Designing a minibinder against a putative Vibrio lipoprotein

The target is a putative lipoprotein from Vibrio: MSNLHTGESIETRYFNGKNYVRSELKRLNYLCRDFRRDEVHAMDKVLFDQLCQIQQLLGTQAEVHIVSGYRSPATNKQLRKKSKGVAKKSYHMSGQAIDFRLDGVSLKKIREAAISLQVGGVGYYPKSQFIHIDTGPVRQWVGA

The starting binder is: LNYDLSPESRKEAEKFFKKNPELLEEIESLKSDKELLKFLRKYAKTLKERPALADLYFAIQRARN

Backbone model:
Amino acid sequence: MSNLHTGESIETRYFNGKNYVRSELKRLNYLCRDFRRDEVHAMDKVLFDQLCQIQQLLGTQAEVHIVSGYRSPATNKQLRKKSKGVAKKSYHMSGQAIDFRLDGVSLKKIREAAISLQVGGVGYYPKSQFIHIDTGPVRQWVGA
Amino acid sequence: LNYDLSPESRKEAEKFFKKNPELLEEIESLKSDKELLKFLRKYAKTLKERPALADLYFAIQRARN
């Protein structure tokens, strides 16, 4: 898993088949931190489960490239000034959303896999080239 | 830099390329996320530089479509 804004990468097994590994989840939280403010927030571990399930559905081991993870309230407000596509109360602000792509995998395939899980929101951003997943209500949309 | 960048990203990117004018052609030539990651790891050493350069890469890719 790599963060495209920080250039940082980790390889982790945060779930050992029975239990979540807290030290590995902490590494994931750091990787997904608000890179603009260097602020760490606990990510919803279900997000990482969704990522793994998407990879399994697609039969791929393609690396997850994170575009955006946690957004502090300050960062989210700043982004809203520049774009109407940024929600005032984003799931990114509670560590419940990730914007990502899979290396070498089409966004349409990722979107279809994510929607099929029926476990949260799925946003398709073809111009910005990422998929949004969250742990909110099951829903889907197309953004910019 | 004629790409769609935030003022903060533009300022940091311009600062970076003033010091490293030869790398502007290189970042414009990047075609993949793996190439971006390699570029950042090799040339951008600060947390402020990396996000600005990543935003520039994303803007370049959008402009190609």

Every structure here is predicted, and every verdict on binding is computed from those structures rather than measured.

Mutant 1. R50Q and P51Q change neighbours in helix 4 of the starting binder, our first baseline, which has no reliable pose and so no contacts to assign. Checked in silico, the pair looks like a downgrade. The mutant cannot be placed reliably either, so the cause is unclear.

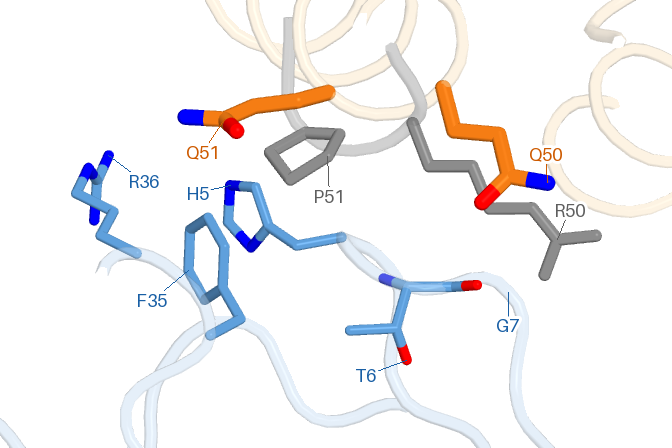
Binder mutations R50Q and P51Q near target H5, T6 and F35, with old side chains gray, new ones orange and target residues blue. Here and below, any dashes link polar atoms that lie close in one sampled model; the description keeps to bonds found in a majority of the models.

Mutant 2. K34N removes a positive charge from helix 3, and A54M lengthens a side chain in helix 4. This variant is predicted to bind worse than the baseline. Its position stays uncertain, leaving no contacts to explain why.

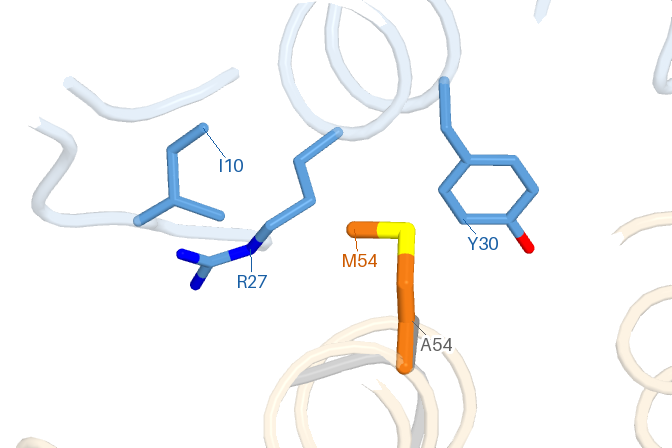
Binder mutation A54M with target I10, R27 and Y30, the two designs superimposed.

Mutant 3. E8S in helix 1 and D33R in helix 3 replace acidic residues, the latter reversing the charge. With both installed, the binder is expected to be inferior. No dependable pose emerges to show which mutation matters.

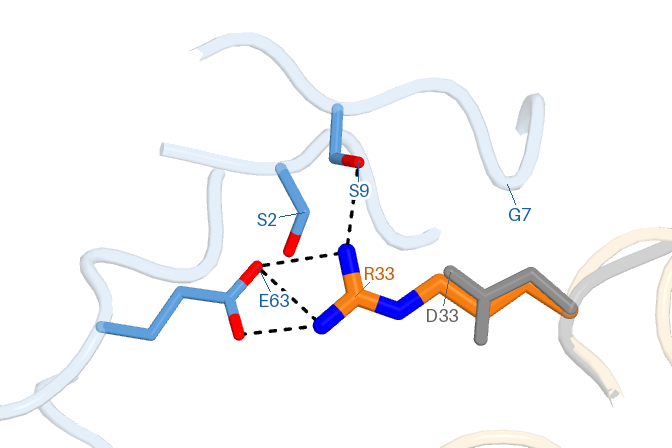
Binder mutation D33R with target S2, G7, S9 and E63, the two designs superimposed.

Mutant 4. L40F puts an aromatic ring in helix 3, and F58Y adds a hydroxyl to a ring in helix 4. In silico, this is a step down. The docking remains too uncertain to interpret, and the starting design stays the baseline.

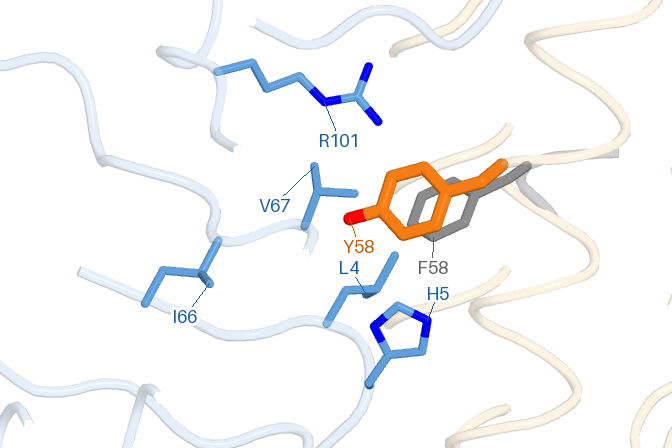
Binder mutation F58Y beside target L4, H5, V67 and R101.

Mutant 5. S29K adds a charge to helix 2, and N65Q lengthens the amide side chain at the binder's C-terminus. The modelled interface binds better, and both mutations enter the baseline. A pose now emerges, with binder Q65 resting against target K127 and hydrogen bonding to its backbone, while binder K29 has no consistent partner. Glutamine's extra reach may be what helps, though neither mutation is tested alone.

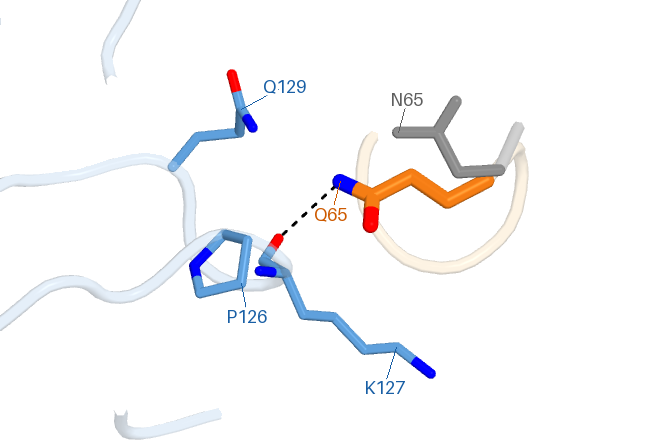
Binder mutation N65Q beside target P126, K127 and Q129.

Mutant 6. A54F and D55R alter helix 4, where the alanine lies against target H5 and the aspartate hydrogen bonds to it. With these installed, the binder is predicted to be far inferior. It loses its defined pose, plausibly because larger side chains crowd the histidine and remove its polar partner.

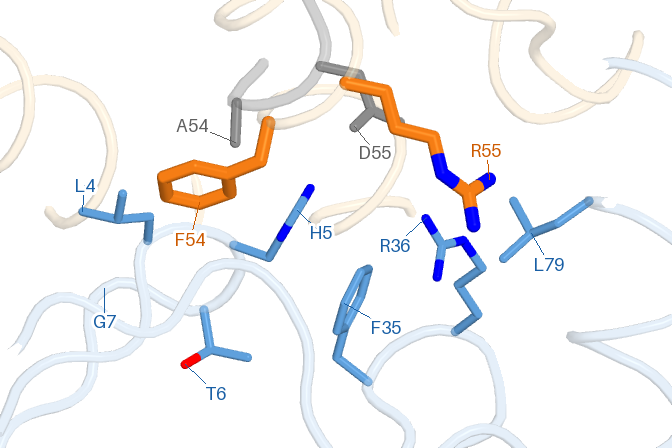
Binder mutations A54F and D55R around target L4, H5 and F35, the two designs superimposed.

Mutant 7. L30F changes a binder loop and Q61E changes helix 4, at positions with no persistent target contact. Computationally, the pair looks like a large downgrade. The pose becomes unreliable, which lost contacts cannot explain. The phenylalanine might disturb the binder's own packing, but that is conjecture.

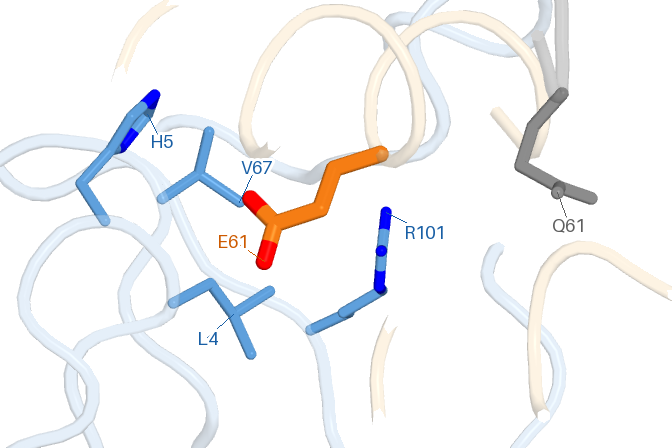
Binder mutation Q61E with target L4, H5, V67 and R101, the two designs superimposed.

Mutant 8. D4L removes a binder loop's salt bridge to target K82, and D55N neutralizes the aspartate that hydrogen bonds to target H5. The variant is predicted to bind far worse, with no settled pose. Asparagine has nearly aspartate's shape, so charge may matter at binder position 55, although losing the salt bridge could equally be responsible.

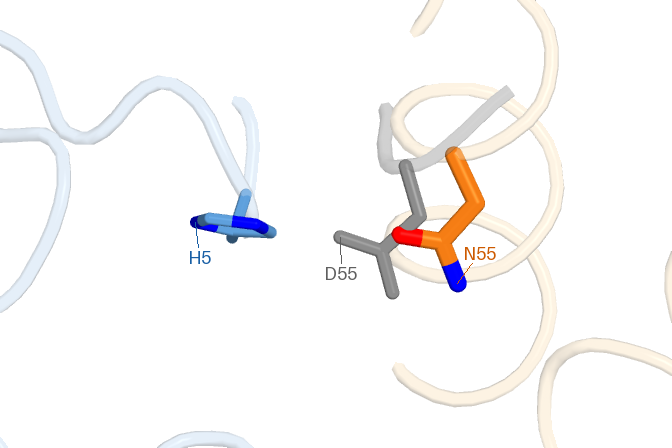
Binder mutation D55N with target H5, the two designs superimposed.

Mutant 9. K34I and L36I fall in helix 3, where the lysine pairs with target D103 and the leucine grazes target L4. The resulting binder is expected to be inferior, and its placement becomes doubtful. Likely costs include the missing charge pair and isoleucine's branching near the backbone, which suits helices less well.

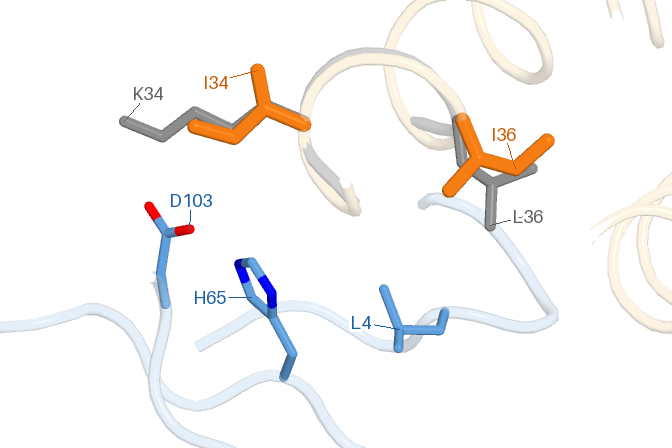
Binder mutations K34I and L36I near target L4, H65 and D103.

Mutant 10. D4Y replaces the acid paired with target K82, and Q65E replaces the amide bonded to the backbone of target K127. Checked in silico, this looks like a steep downgrade, without a trustworthy pose. Tyrosine cannot keep the salt bridge, and glutamate lacks glutamine's hydrogen bond donor, so either could contribute.

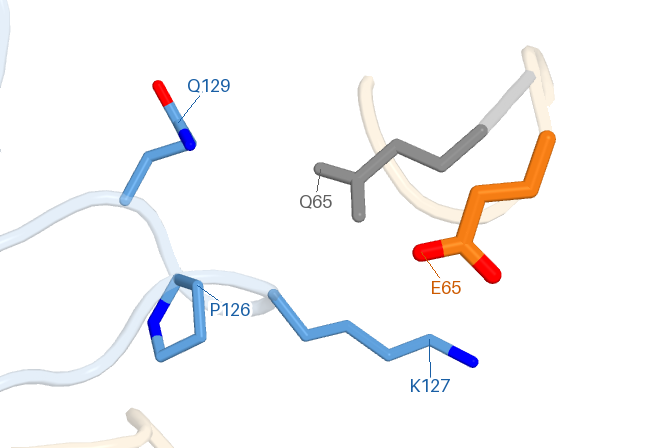
Binder mutation Q65E with target P126, K127 and Q129, the two designs superimposed.

Mutant 11. R62N in helix 4 and Q65N at the terminus shorten side chains that lie against target K127. Predicted binding is worse, and the pose is no longer clear. Asparagine may be too short to reach this target loop, consistent with mutant 5.

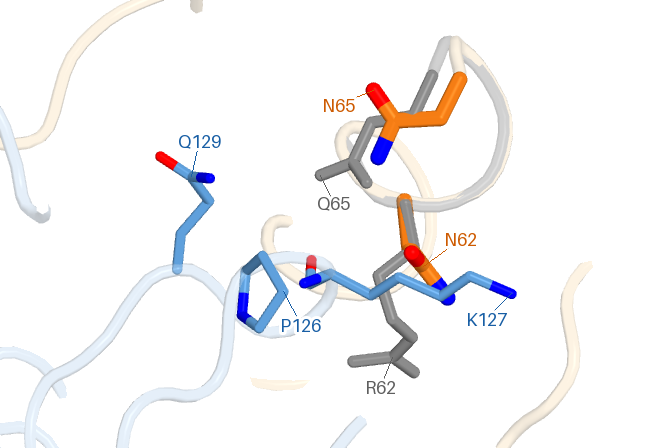
Binder mutations R62N and Q65N near target P126, K127 and Q129.

Mutant 12. R41K replaces a helix 3 arginine that hydrogen bonds to target S9 and the backbone of target G7. P51A replaces a helix 4 proline resting on target H5 and F35. With both installed, the binder is predicted to be far superior and becomes the baseline. Binder K41 only brushes the arginine's partners, while binder L40 settles against target G7. Binder A51 still touches target F35 and gains a backbone-to-backbone hydrogen bond with target H5. Alanine has the backbone NH that proline lacks, a likely source of the gain.

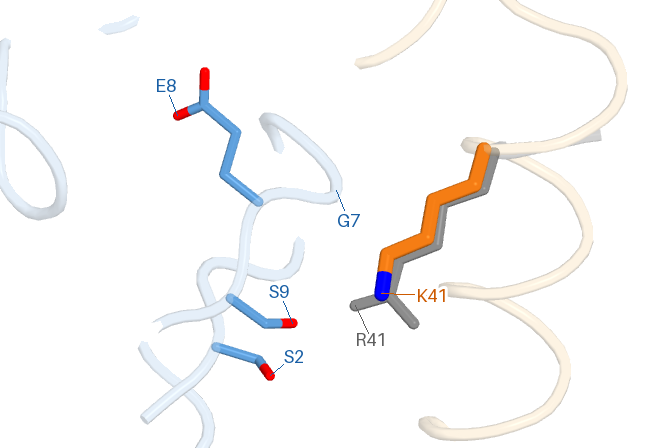
Binder mutation R41K beside target S2, G7, E8 and S9.

Mutant 13. A51Q changes the residue meeting target H5 and F35, and Q65Y changes the one bonded to target K127. In silico, the pair is a large downgrade and cannot be docked with confidence. Losing the terminal glutamine's hydrogen bond may hurt, as may placing a polar amide against target F35.

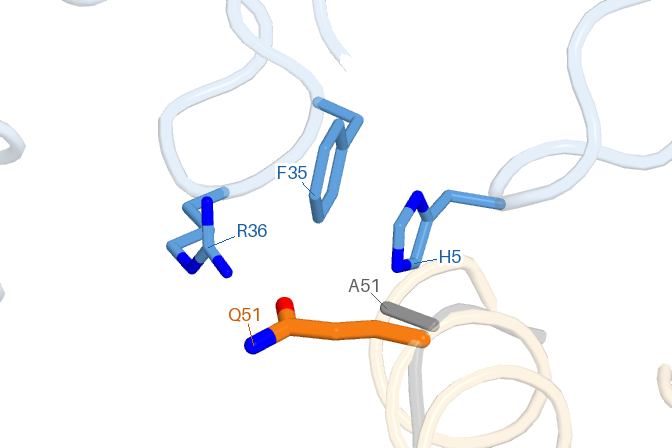
Binder mutation A51Q beside target H5, F35 and R36.

Mutant 14. R50L and R62D remove arginines from helix 4. Binder R50 lies along target T6 and hydrogen bonds to its backbone, while binder R62 leans on target K127. This variant is computed to bind far worse, and its pose is unresolved. Leucine's side chain cannot hydrogen bond and aspartate is short, so both contacts probably suffer.

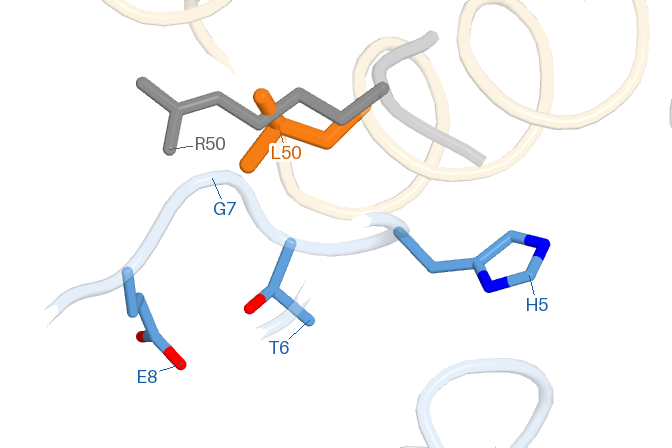
Binder mutation R50L beside target H5, T6, G7 and E8.

Mutant 15. D33F and K41R both sit in helix 3. Binder D33 touches target L4, hydrogen bonds to target H65 and forms a salt bridge with target R101, whereas binder K41 skims target G7 and S9. The mutant is expected to be a far inferior binder and has no secure pose. Since an earlier baseline docks with R41, suspicion falls on phenylalanine, which cannot supply the aspartate's polar interactions.

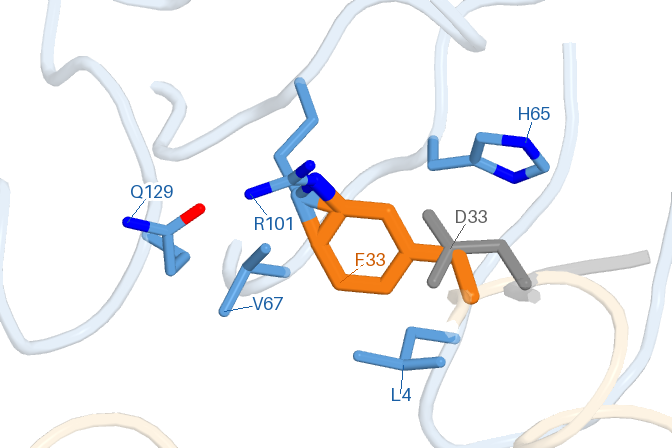
Binder mutation D33F near target L4, H65 and R101.

Mutant 16. R10K changes a helix 1 residue with no regular target contact, and K41R again replaces the lysine skimming target G7 and S9. Checked in silico, this looks like a wash, and the baseline stands. Binder R41 regains its hydrogen bonds to those residues, but binder L40 leaves target G7, perhaps an even trade. Binder K10 finds no steady partner. The result points to P51A as the main gain in mutant 12 and D33F as the main loss in mutant 15.

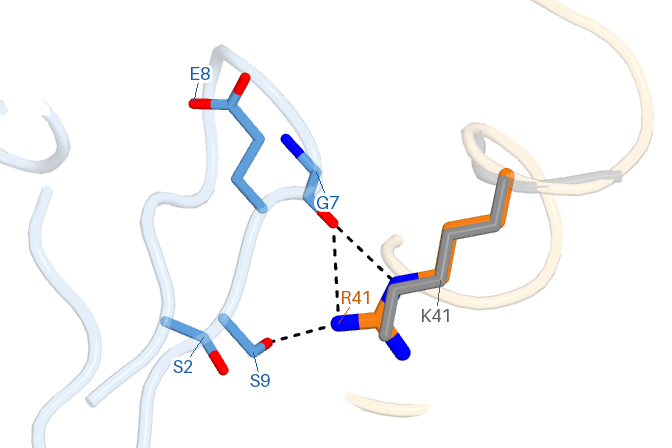
Binder mutation K41R beside target S2, G7, E8 and S9.

Mutant 17. A51Y enlarges the helix 4 residue at target H5 and F35, and Q61E adds a charge where glutamine makes no lasting contact. The variant is predicted to bind better, and both mutations are kept. Binder Y51 retains the backbone hydrogen bond and spreads against target H5, F35 and R36, while binder L47 also meets target F35. Binder E61 forms a salt bridge with target R101 and touches target Q129. Both aromatic packing and charge pairing plausibly help, and this tolerance of Q61E makes L30F the likelier problem in mutant 7.

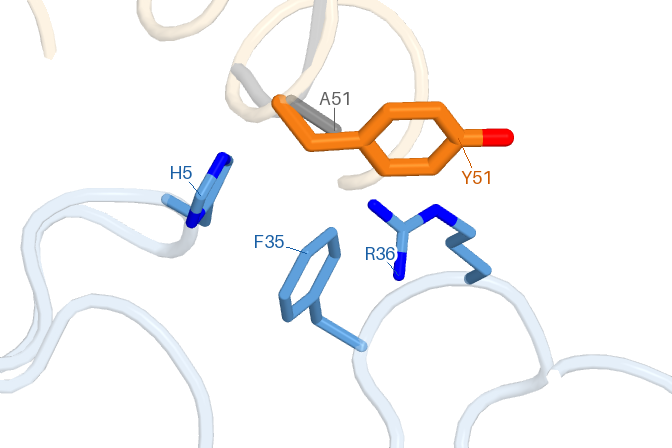
Binder mutation A51Y beside target H5, F35 and R36.

Mutant 17 is the best design overall, with a confidently modelled interface and far better predicted binding than the start. It carries S29K, R41K, P51Y, Q61E and N65Q: LNYDLSPESRKEAEKFFKKNPELLEEIEKLKSDKELLKFLKKYAKTLKERYALADLYFAIERARQ

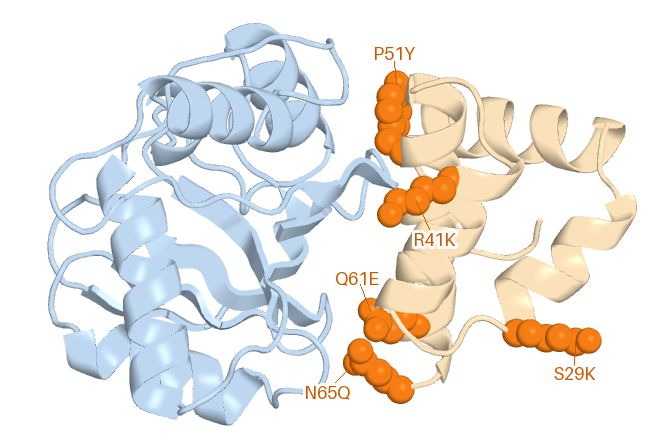
The final complex, with the target pale blue, the binder pale orange and side chains that differ from the start as orange spheres.

The predictions favor a binder whose helices 3 and 4 gather around target residues L4 to G7. Nonpolar binder residues L36, L37, L40, L47, A54 and F58 cover this stretch, while binder R50 and D55 supply hydrogen bonds. Binder position 51 appears to want a free backbone NH for target H5, and it accommodates an aromatic ring against target F35 and R36.

Around that centre, the models favor complementary charges: binder D33 and E61 for target R101, and binder K34 for target D103. Long polar side chains, binder R62 and Q65, suit target K127, and either lysine or arginine serves at binder position 41.

On the binder, the predictions argue against proline at 51, bulky replacements at 54 and 55, loss of the charges at 4, 33, 34, 50 or 55, and shorter side chains at 62 and 65. Because every mutant carries two mutations, each of these preferences remains an inference.